Nanobody substitutions against a Nocardiaceae helix-turn-helix regulator

A loop tryptophan stood out in the modelled binding site on the target, a helix-turn-helix transcriptional regulator from Nocardiaceae. Its indole ring offered the binder, a nanobody, both a broad nonpolar face and a hydrogen-bond donor.

Target sequence: MATRTKKNRPPTRRKEVWMRVKDGGQIRRWRKQKHFSQRELAYLVRRTQSTIYLIETGKLTSITEDLGVAIAARLDVPWEDLFDAHEVEFMPAVAHAARSKSQPISA

Starting nanobody: QVQLVESGGGLVQAGDSLRLSCAASGRTSGLQIMGWFRQAPGKERERVASIYLLVGDTDYADSVKGRFTISRDNAKRTLYLQMNTLKPEDTAVYYCAAVDKSDNHYWGQGTQVTVSS

Here is the predicted structure of the unmutated complex.
Amino acid sequence: MATRTKKNRPPTRRKEVWMRVKDGGQIRRWRKQKHFSQRELAYLVRRTQSTIYLIETGKLTSITEDLGVAIAARLDVPWEDLFDAHEVEFMPAVAHAARSKSQPISA
Amino acid sequence: QVQLVESGGGLVQAGDSLRLSCAASGRTSGLQIMGWFRQAPGKERERVASIYLLVGDTDYADSVKGRFTISRDNAKRTLYLQMNTLKPEDTAVYYCAAVDKSDNHYWGQGTQVTVSS
Repeated sequence: MATRTKKNRPPTRRKEVWMRVKDGGQIRRWRKQKHFSQRELAYLVRRTQSTIYLIETGKLTSITEDLGVAIAARLDVPWEDLFDAHEVEFMPAVAHAARSKSQPISA
Repeated sequence: QVQLVESGGGLVQAGDSLRLSCAASGRTSGLQIMGWFRQAPGKERERVASIYLLVGDTDYADSVKGRFTISRDNAKRTLYLQMNTLKPEDTAVYYCAAVDKSDNHYWGQGTQVTVSS
């Protein structure tokens, strides 16, 4: 056994924290194409109408993975077309280092 | 610039309850979602519960539904996790997390919860 075969998994596990809505207007367009009202889509994904409204108008851009996957499934669209998933290395001692580049990290 | 500090962890017995707190300070007005995550030894980190700050909608992992409740104090910038009917499988470091409208992610340092059988 000359070489240990590493599987496709990295040695450090990656975790999605939440999803980012790419464009709420696209979600509105797909909902209308499916002939769902905001209330109907909200019911199907077990949320309030206000949550769907805020997503579609760009006022709520960070959502749980469960909600994003549920919305995409009901609209019959791959979730990757509607949302970005943020992968972070989740380590207690370095949690601040996993934040976005728009925010400085400690020296 | 948001700082998150967890407290309330400790050693309890199976069946006990425990309440975790997360104090948020700094520029908290732009936060959109907050939540609790946990990581047990030898396991992947998992989402426990989330709350959408504007609308109050909540989300729970299946493993904690009906036992854990996420909430917040609107007058204070404090997030809570009420953990009832604790099991040894709930043993983990619990982390508070938040995301603001500019997609900045914030994490606390974690608080240890240990549930003995």

The structures were predicted and every outcome was computed from their interfaces, so nothing here was measured. Numbering runs sequentially along each chain rather than by an antibody scheme.

Initially that tryptophan, target Trp18, lay against binder Ile33, Phe37, Ala97 and Val99. Each step made substitutions in the parent sequence, the best nanobody so far, and was compared with it.

In step 1, Gln32Arg, Tyr52Val and Val55Asn lowered predicted affinity sharply. Binder Gln32, in CDR1, had hydrogen-bonded to the backbone of target Lys59, Thr61 and Ser62. In CDR2, Tyr52 had rested against target Leu60, Ile63, Thr64 and Leu67, and Val55 against target Ser50. The variant could not be placed reliably, leaving its contacts unknown.

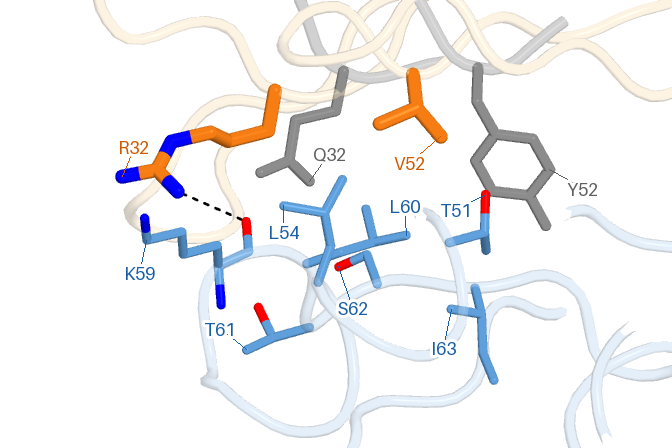
Tyr52Val and Gln32Arg near target Lys59, Leu60 and Thr61, with old side chains gray, new ones orange and target residues blue. Here and below, any dashes link polar atoms that lie close in one sampled model; the text counts only contacts that most of the models share.

Step 2, Tyr52Ile with His105Pro, scored below the parent sequence. The pose shifted, and isoleucine reached only target Leu60, losing the tyrosine's hydrogen bonds to target Thr64. In CDR3, proline gave up the histidine's packing against target Val17 and His86. Either loss could have mattered.

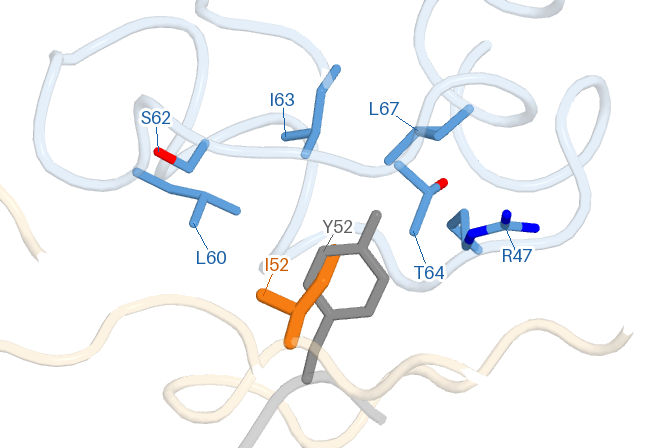
Tyr52Ile beside target Leu60, Ile63, Thr64 and Leu67.

With Val55Tyr, Asp57Gln and Val99Tyr in step 3, predicted affinity fell steeply. Binder Asp57 had hydrogen-bonded to target Thr48 and Thr51, while Val99 had touched target Trp18 and Ser62. All three replacements were larger, so crowding was possible, but no dependable complex emerged to show it.

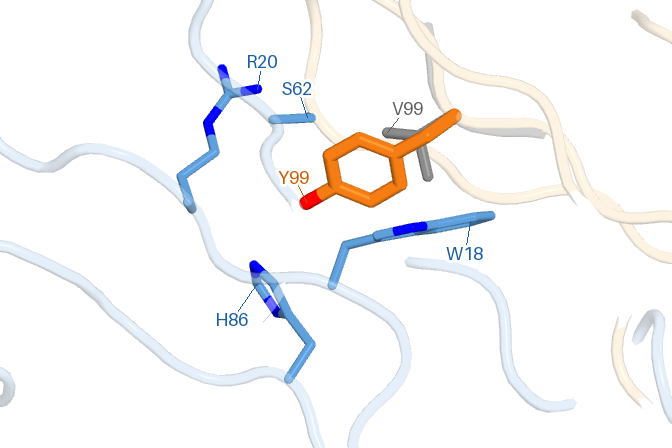
Val99Tyr laid onto the earlier pose, near target Trp18 and Ser62.

Step 4 combined Gln32Thr, Tyr52Ser and Asp59Trp and scored far below the parent sequence. Binder Asp59, although close to the like charge of target Asp66, had formed a salt bridge with target Arg47. Tryptophan could not supply that charge, and the other substitutions shortened hydrogen-bonding side chains. The new binding geometry was uncertain.

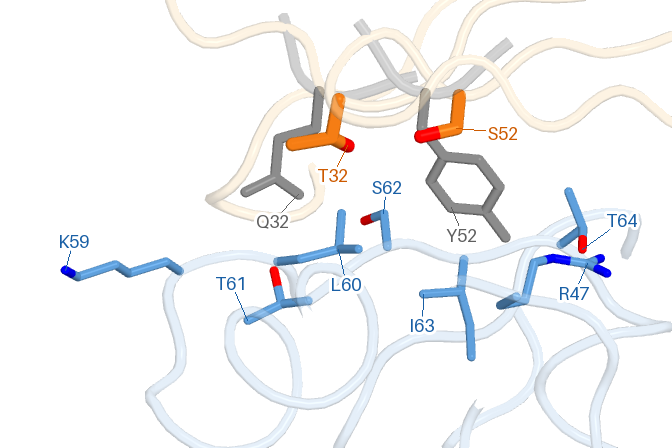
Tyr52Ser and Gln32Thr along target Lys59 through Thr64.

Tyr52Pro, Asp57Asn and Ala98Asn, in step 5, brought a large fall in predicted affinity. Proline removed the aromatic ring, and Asn57 removed a negative charge beside target Arg47. Binder Ala98 had only grazed target Trp18. No trustworthy pose was obtained, and the effects could not be separated.

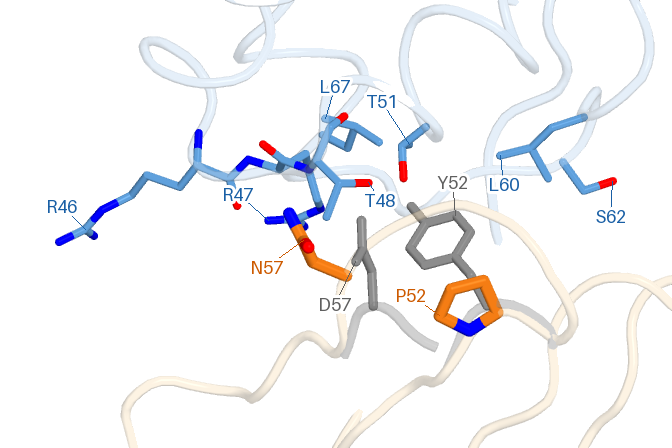
Tyr52Pro and Asp57Asn laid onto the earlier pose, near target Arg47, Thr51 and Leu60.

Step 6 paired Tyr52Asp with Val55Ala and scored far lower. In a shifted pose, the small, charged aspartate scarcely reached target Thr51 and Leu60, probably a poor match for the largely nonpolar patch that tyrosine had covered. Alanine lay against target Ser50 and Thr51, while binder Ser50 lost its hydrogen bond to target Trp18.

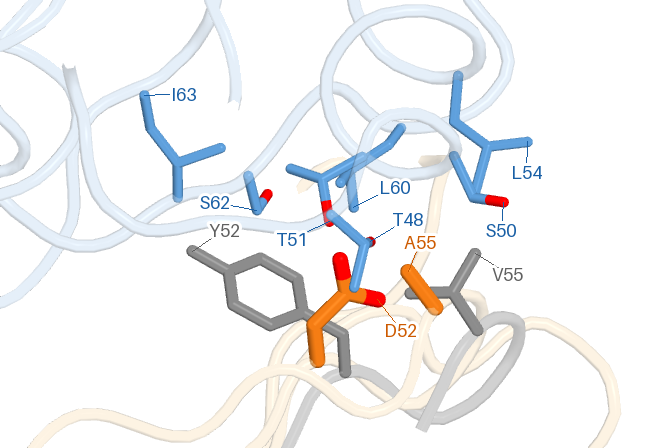
Tyr52Asp and Val55Ala with target Ser50, Thr51 and Leu60.

After Gly35Asn and Asp57Ser in step 7, predicted affinity dropped markedly. Binder Gly35 had sat at the edge of target Trp18, where a side chain may not have fitted. Serine may also have been too short for the aspartate's bonds to target Thr48 and Thr51. The modelled placement was too uncertain to check either idea.

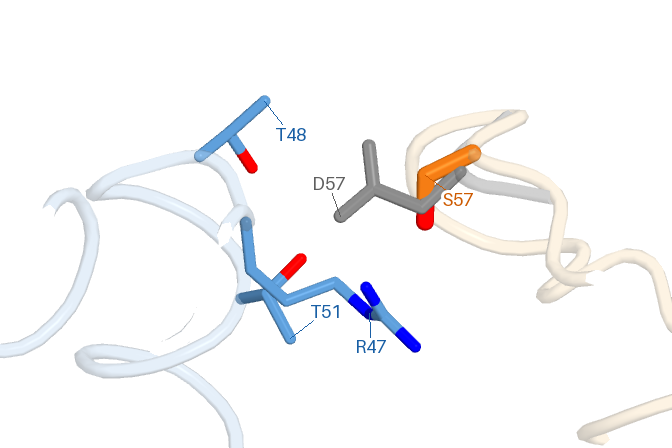
Asp57Ser laid onto the earlier pose, beside target Arg47, Thr48 and Thr51.

Step 8 introduced Ala97Tyr, Val99Trp and His105Thr, which scored below the parent sequence. Both new rings met target Trp18, and binder Trp99 also reached target His86 and Val88, but the threonine had no steady partner. Binder Phe37 and Ser50 lost their hold on target Trp18, suggesting that added bulk displaced existing contacts.

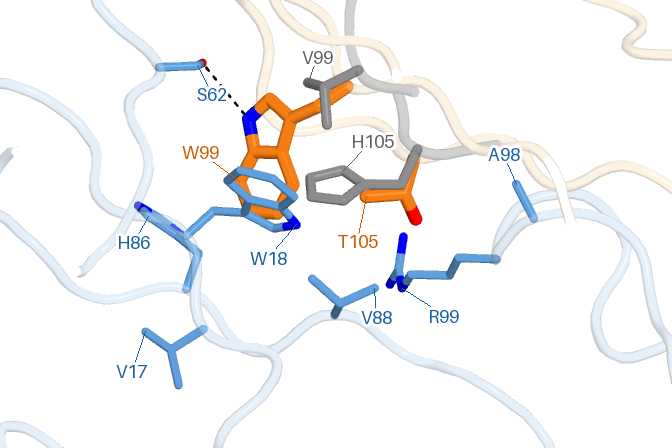
Val99Trp and His105Thr among target Val17, Trp18, His86 and Val88.

In step 9, Asp103Trp and Tyr106Asn raised predicted affinity, and this variant became the parent sequence. Binder Asp103 had contacted target Arg20 and His86, whereas tryptophan also spread across target Trp18, Met19 and Ser62. The pose shifted, moving binder His105 from target His86 onto Trp18 and Val88. The wider packing plausibly helped here. Position 106 made no lasting contact before or after, though an indirect contribution remained possible.

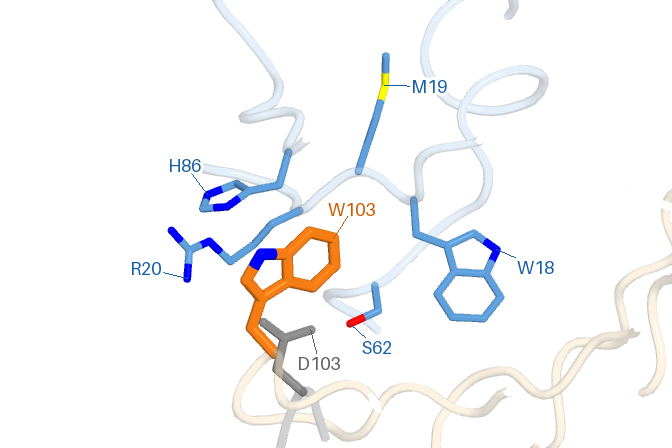
Asp103Trp with target Trp18, Met19, Arg20, Ser62 and His86.

Step 10, Tyr52Ile with the reversion Trp103Asp, scored far below the new parent sequence. Isoleucine again touched only target Leu60, and aspartate reached just target Arg20 and His86. The pose moved as well, consistent with thinner packing in both CDR2 and CDR3.

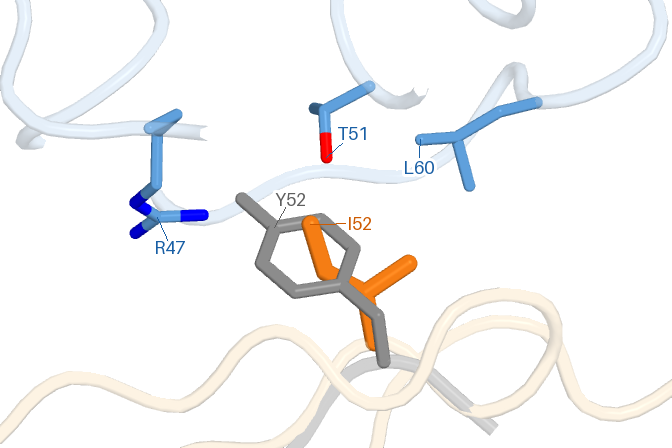
Tyr52Ile near target Arg47, Thr51 and Leu60, with the old binder laid onto the new pose.

With Asp57Gln and Trp103Asn in step 11, predicted affinity fell. In an altered pose, glutamine traded hydrogen bonds with target Thr48 and Thr51 for bonding to the backbone of target Arg46. Asparagine hydrogen-bonded to target Ser62 but kept only target Arg20 from the tryptophan's packing. The new polar contacts apparently did not make up the difference.

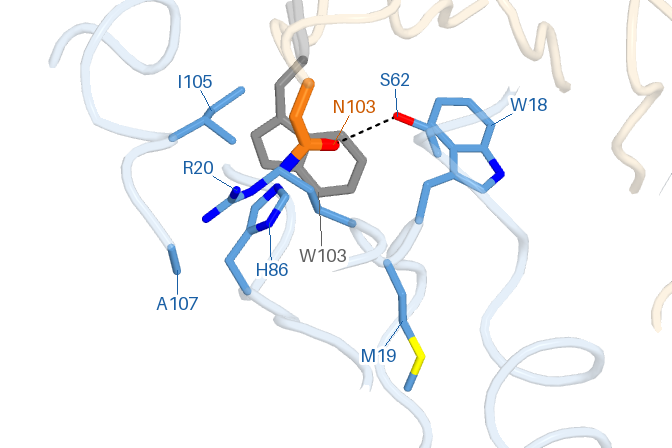
Trp103Asn near target Trp18, Arg20 and Ser62.

Tyr52Trp and Ala98Tyr, in step 12, scored far below the parent sequence. The first enlarged a ring already fitted against target Leu60, Ile63 and Leu67, and the second added one where alanine had hardly met the target. Excess bulk was a possible cause, but the variant found no convincing orientation.

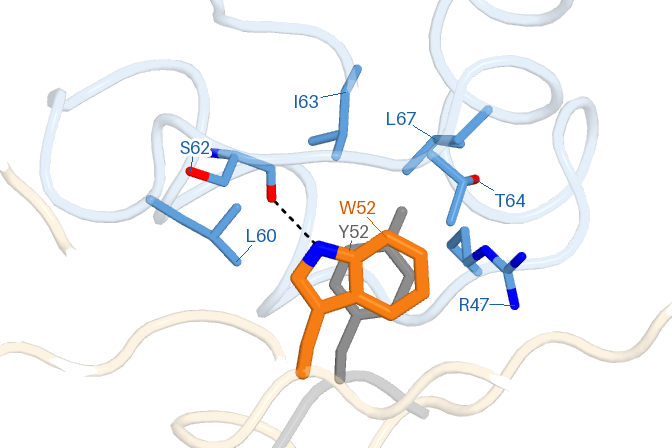
Tyr52Trp beside target Leu60, Ile63, Thr64 and Leu67.

Step 13 made Ile33Leu, Trp103Asp and His105Phe, and predicted affinity fell sharply. All three outgoing residues had leaned on target Trp18, so its surroundings changed in several places at once. What replaced those contacts could not be modelled with confidence.

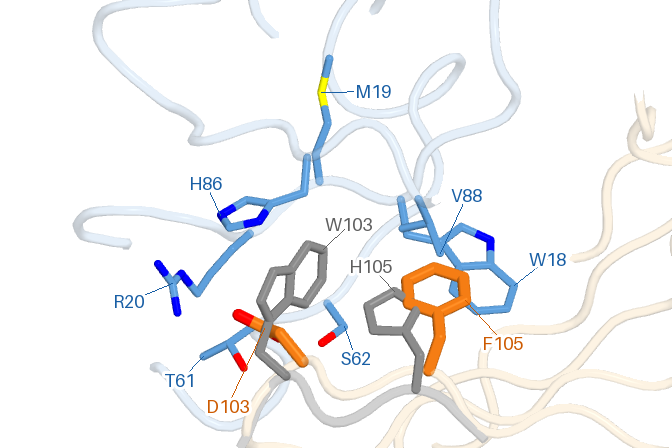
Trp103Asp and His105Phe laid onto the earlier pose, near target Trp18, Arg20 and Val88.

In step 14, Asp100Leu with Lys101Leu scored much lower. Both charged residues had been marginal to the interface. Binder Leu100 still only brushed target Ser62, Leu101 settled against target Thr61, and the shifted pose separated binder Val99 from target Ser62. These small contact changes did not explain so large a fall.

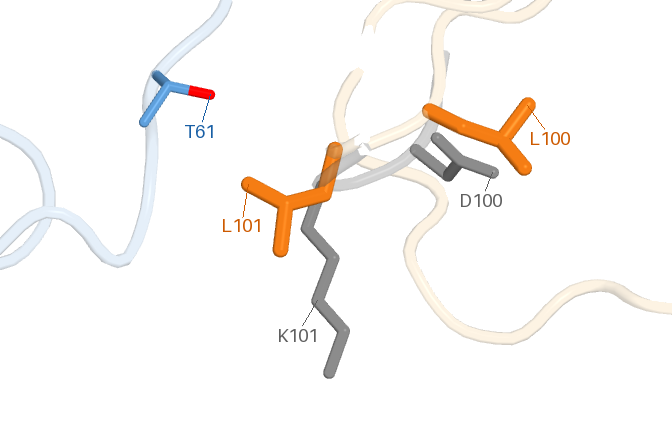
Lys101Leu and Asp100Leu with target Thr61.

Step 15 combined Ser29Asp, Val99Arg and Trp103Asp, scored above the parent sequence and replaced it, with Asn106 retained. Arginine kept the valine's packing on target Trp18 and Ser62 and added a hydrogen bond to that tryptophan's backbone, as its long stem and polar tip allow. The restored Asp103 covered less surface but now formed a salt bridge with target Arg20. Binder position 29 had no steady contact in either form, while framework Tyr95 and Gln109 gained packing on target Pro92 and Ala93, respectively. The new polar bonds may have outweighed the lost ring, although no substitution was tested alone.

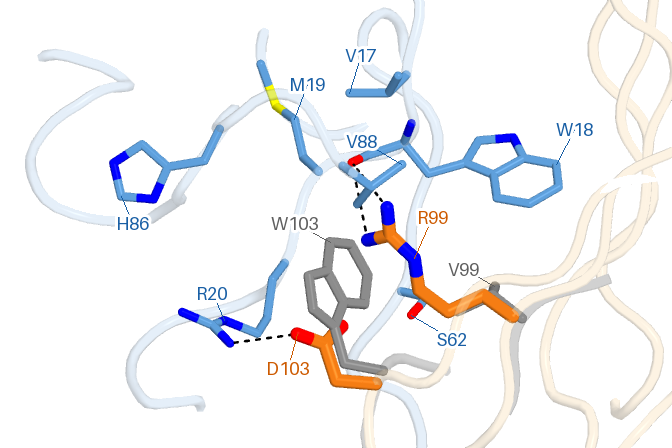
Trp103Asp and Val99Arg with target Trp18, Arg20 and Ser62.

Ser50Thr and Ala97Leu followed in step 16, and predicted affinity fell steeply. Threonine lost the serine's hydrogen bond to target Trp18 despite keeping a hydroxyl, while leucine touched that residue as alanine had. Binder Asp59 also let go of target Thr64. The larger side chains may have disturbed a close fit.

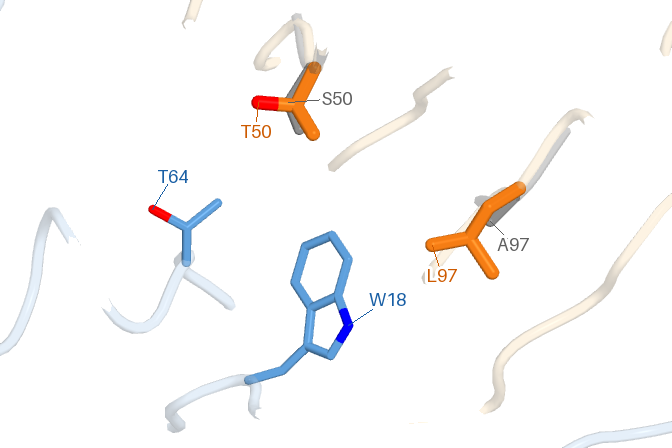
Ser50Thr and Ala97Leu beside target Trp18 and Thr64.

Step 17, Ser50Gly with Leu54Tyr, scored far below the parent sequence. Glycine removed the hydroxyl that had bonded to target Trp18, and binder Tyr95 lost target Pro92. The new tyrosine met target Leu54 just as the binder's leucine had. Together with step 16, this implicated the serine's hydrogen bond without isolating it.

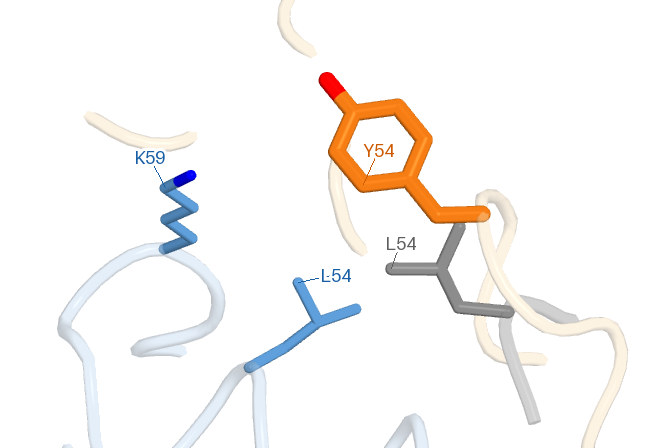
Leu54Tyr near target Leu54 and Lys59.

In step 18, Ile33Phe, Met34Ile and Tyr52Phe lowered predicted affinity greatly. Binder position 52 kept its ring but lost the hydroxyl available to target Thr64, and position 33 grew where isoleucine had met target Trp18 and Ile63. Binder Met34 had made almost no contact. The complex was too uncertain to show which change mattered.

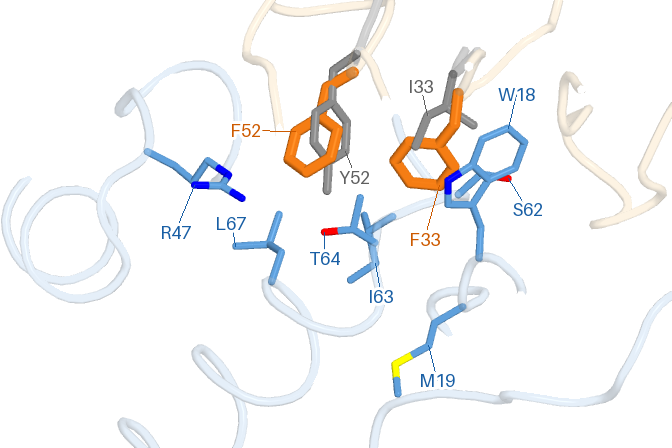
Tyr52Phe and Ile33Phe laid onto the earlier pose, near target Trp18, Ile63 and Thr64.

The best design overall came from step 15 and differed from the start by Ser29Asp, Val99Arg and Tyr106Asn. It scored above the starting nanobody, and its interface was predicted with moderate confidence.

Final nanobody: QVQLVESGGGLVQAGDSLRLSCAASGRTDGLQIMGWFRQAPGKERERVASIYLLVGDTDYADSVKGRFTISRDNAKRTLYLQMNTLKPEDTAVYYCAARDKSDNHNWGQGTQVTVSS

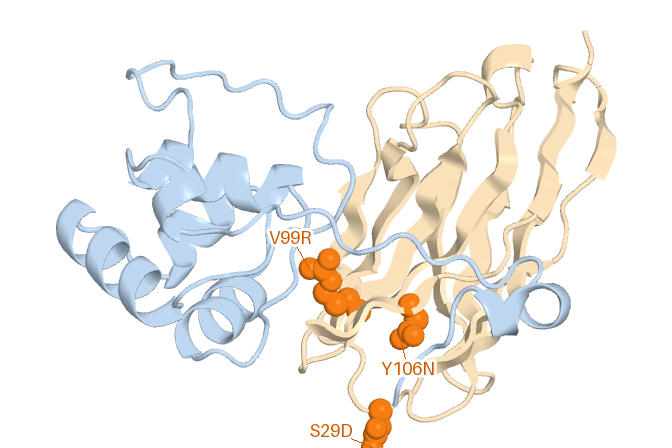
The whole final complex, with the target pale blue, the binder pale orange and side chains that differ from the start as orange spheres.

The predictions favored a binder that enclosed target Trp18 with nonpolar Ile33 and Phe37, a small Ala97 and a hydrogen bond from Ser50. In CDR3, they preferred Arg99 reaching the backbone of target Trp18 alongside Asp103 paired with target Arg20. With valine at 99, a broad tryptophan at 103 had featured in the better design.

Elsewhere, they favored binder Tyr52, whose ring and hydroxyl suited target Leu60, Ile63, Leu67 and Thr64. Every variant replacing it scored lower, though always with other substitutions present. The best design also kept Gln32 bonded to the target backbone, acidic Asp57 and Asp59 beside target Arg47, and the framework aromatics Tyr95 and Trp107 on target Phe90. The predictions disfavored combinations that removed these polar contacts, enlarged binder positions 35, 50, 97 or 98, or replaced the charged pair at 100 and 101 with leucines.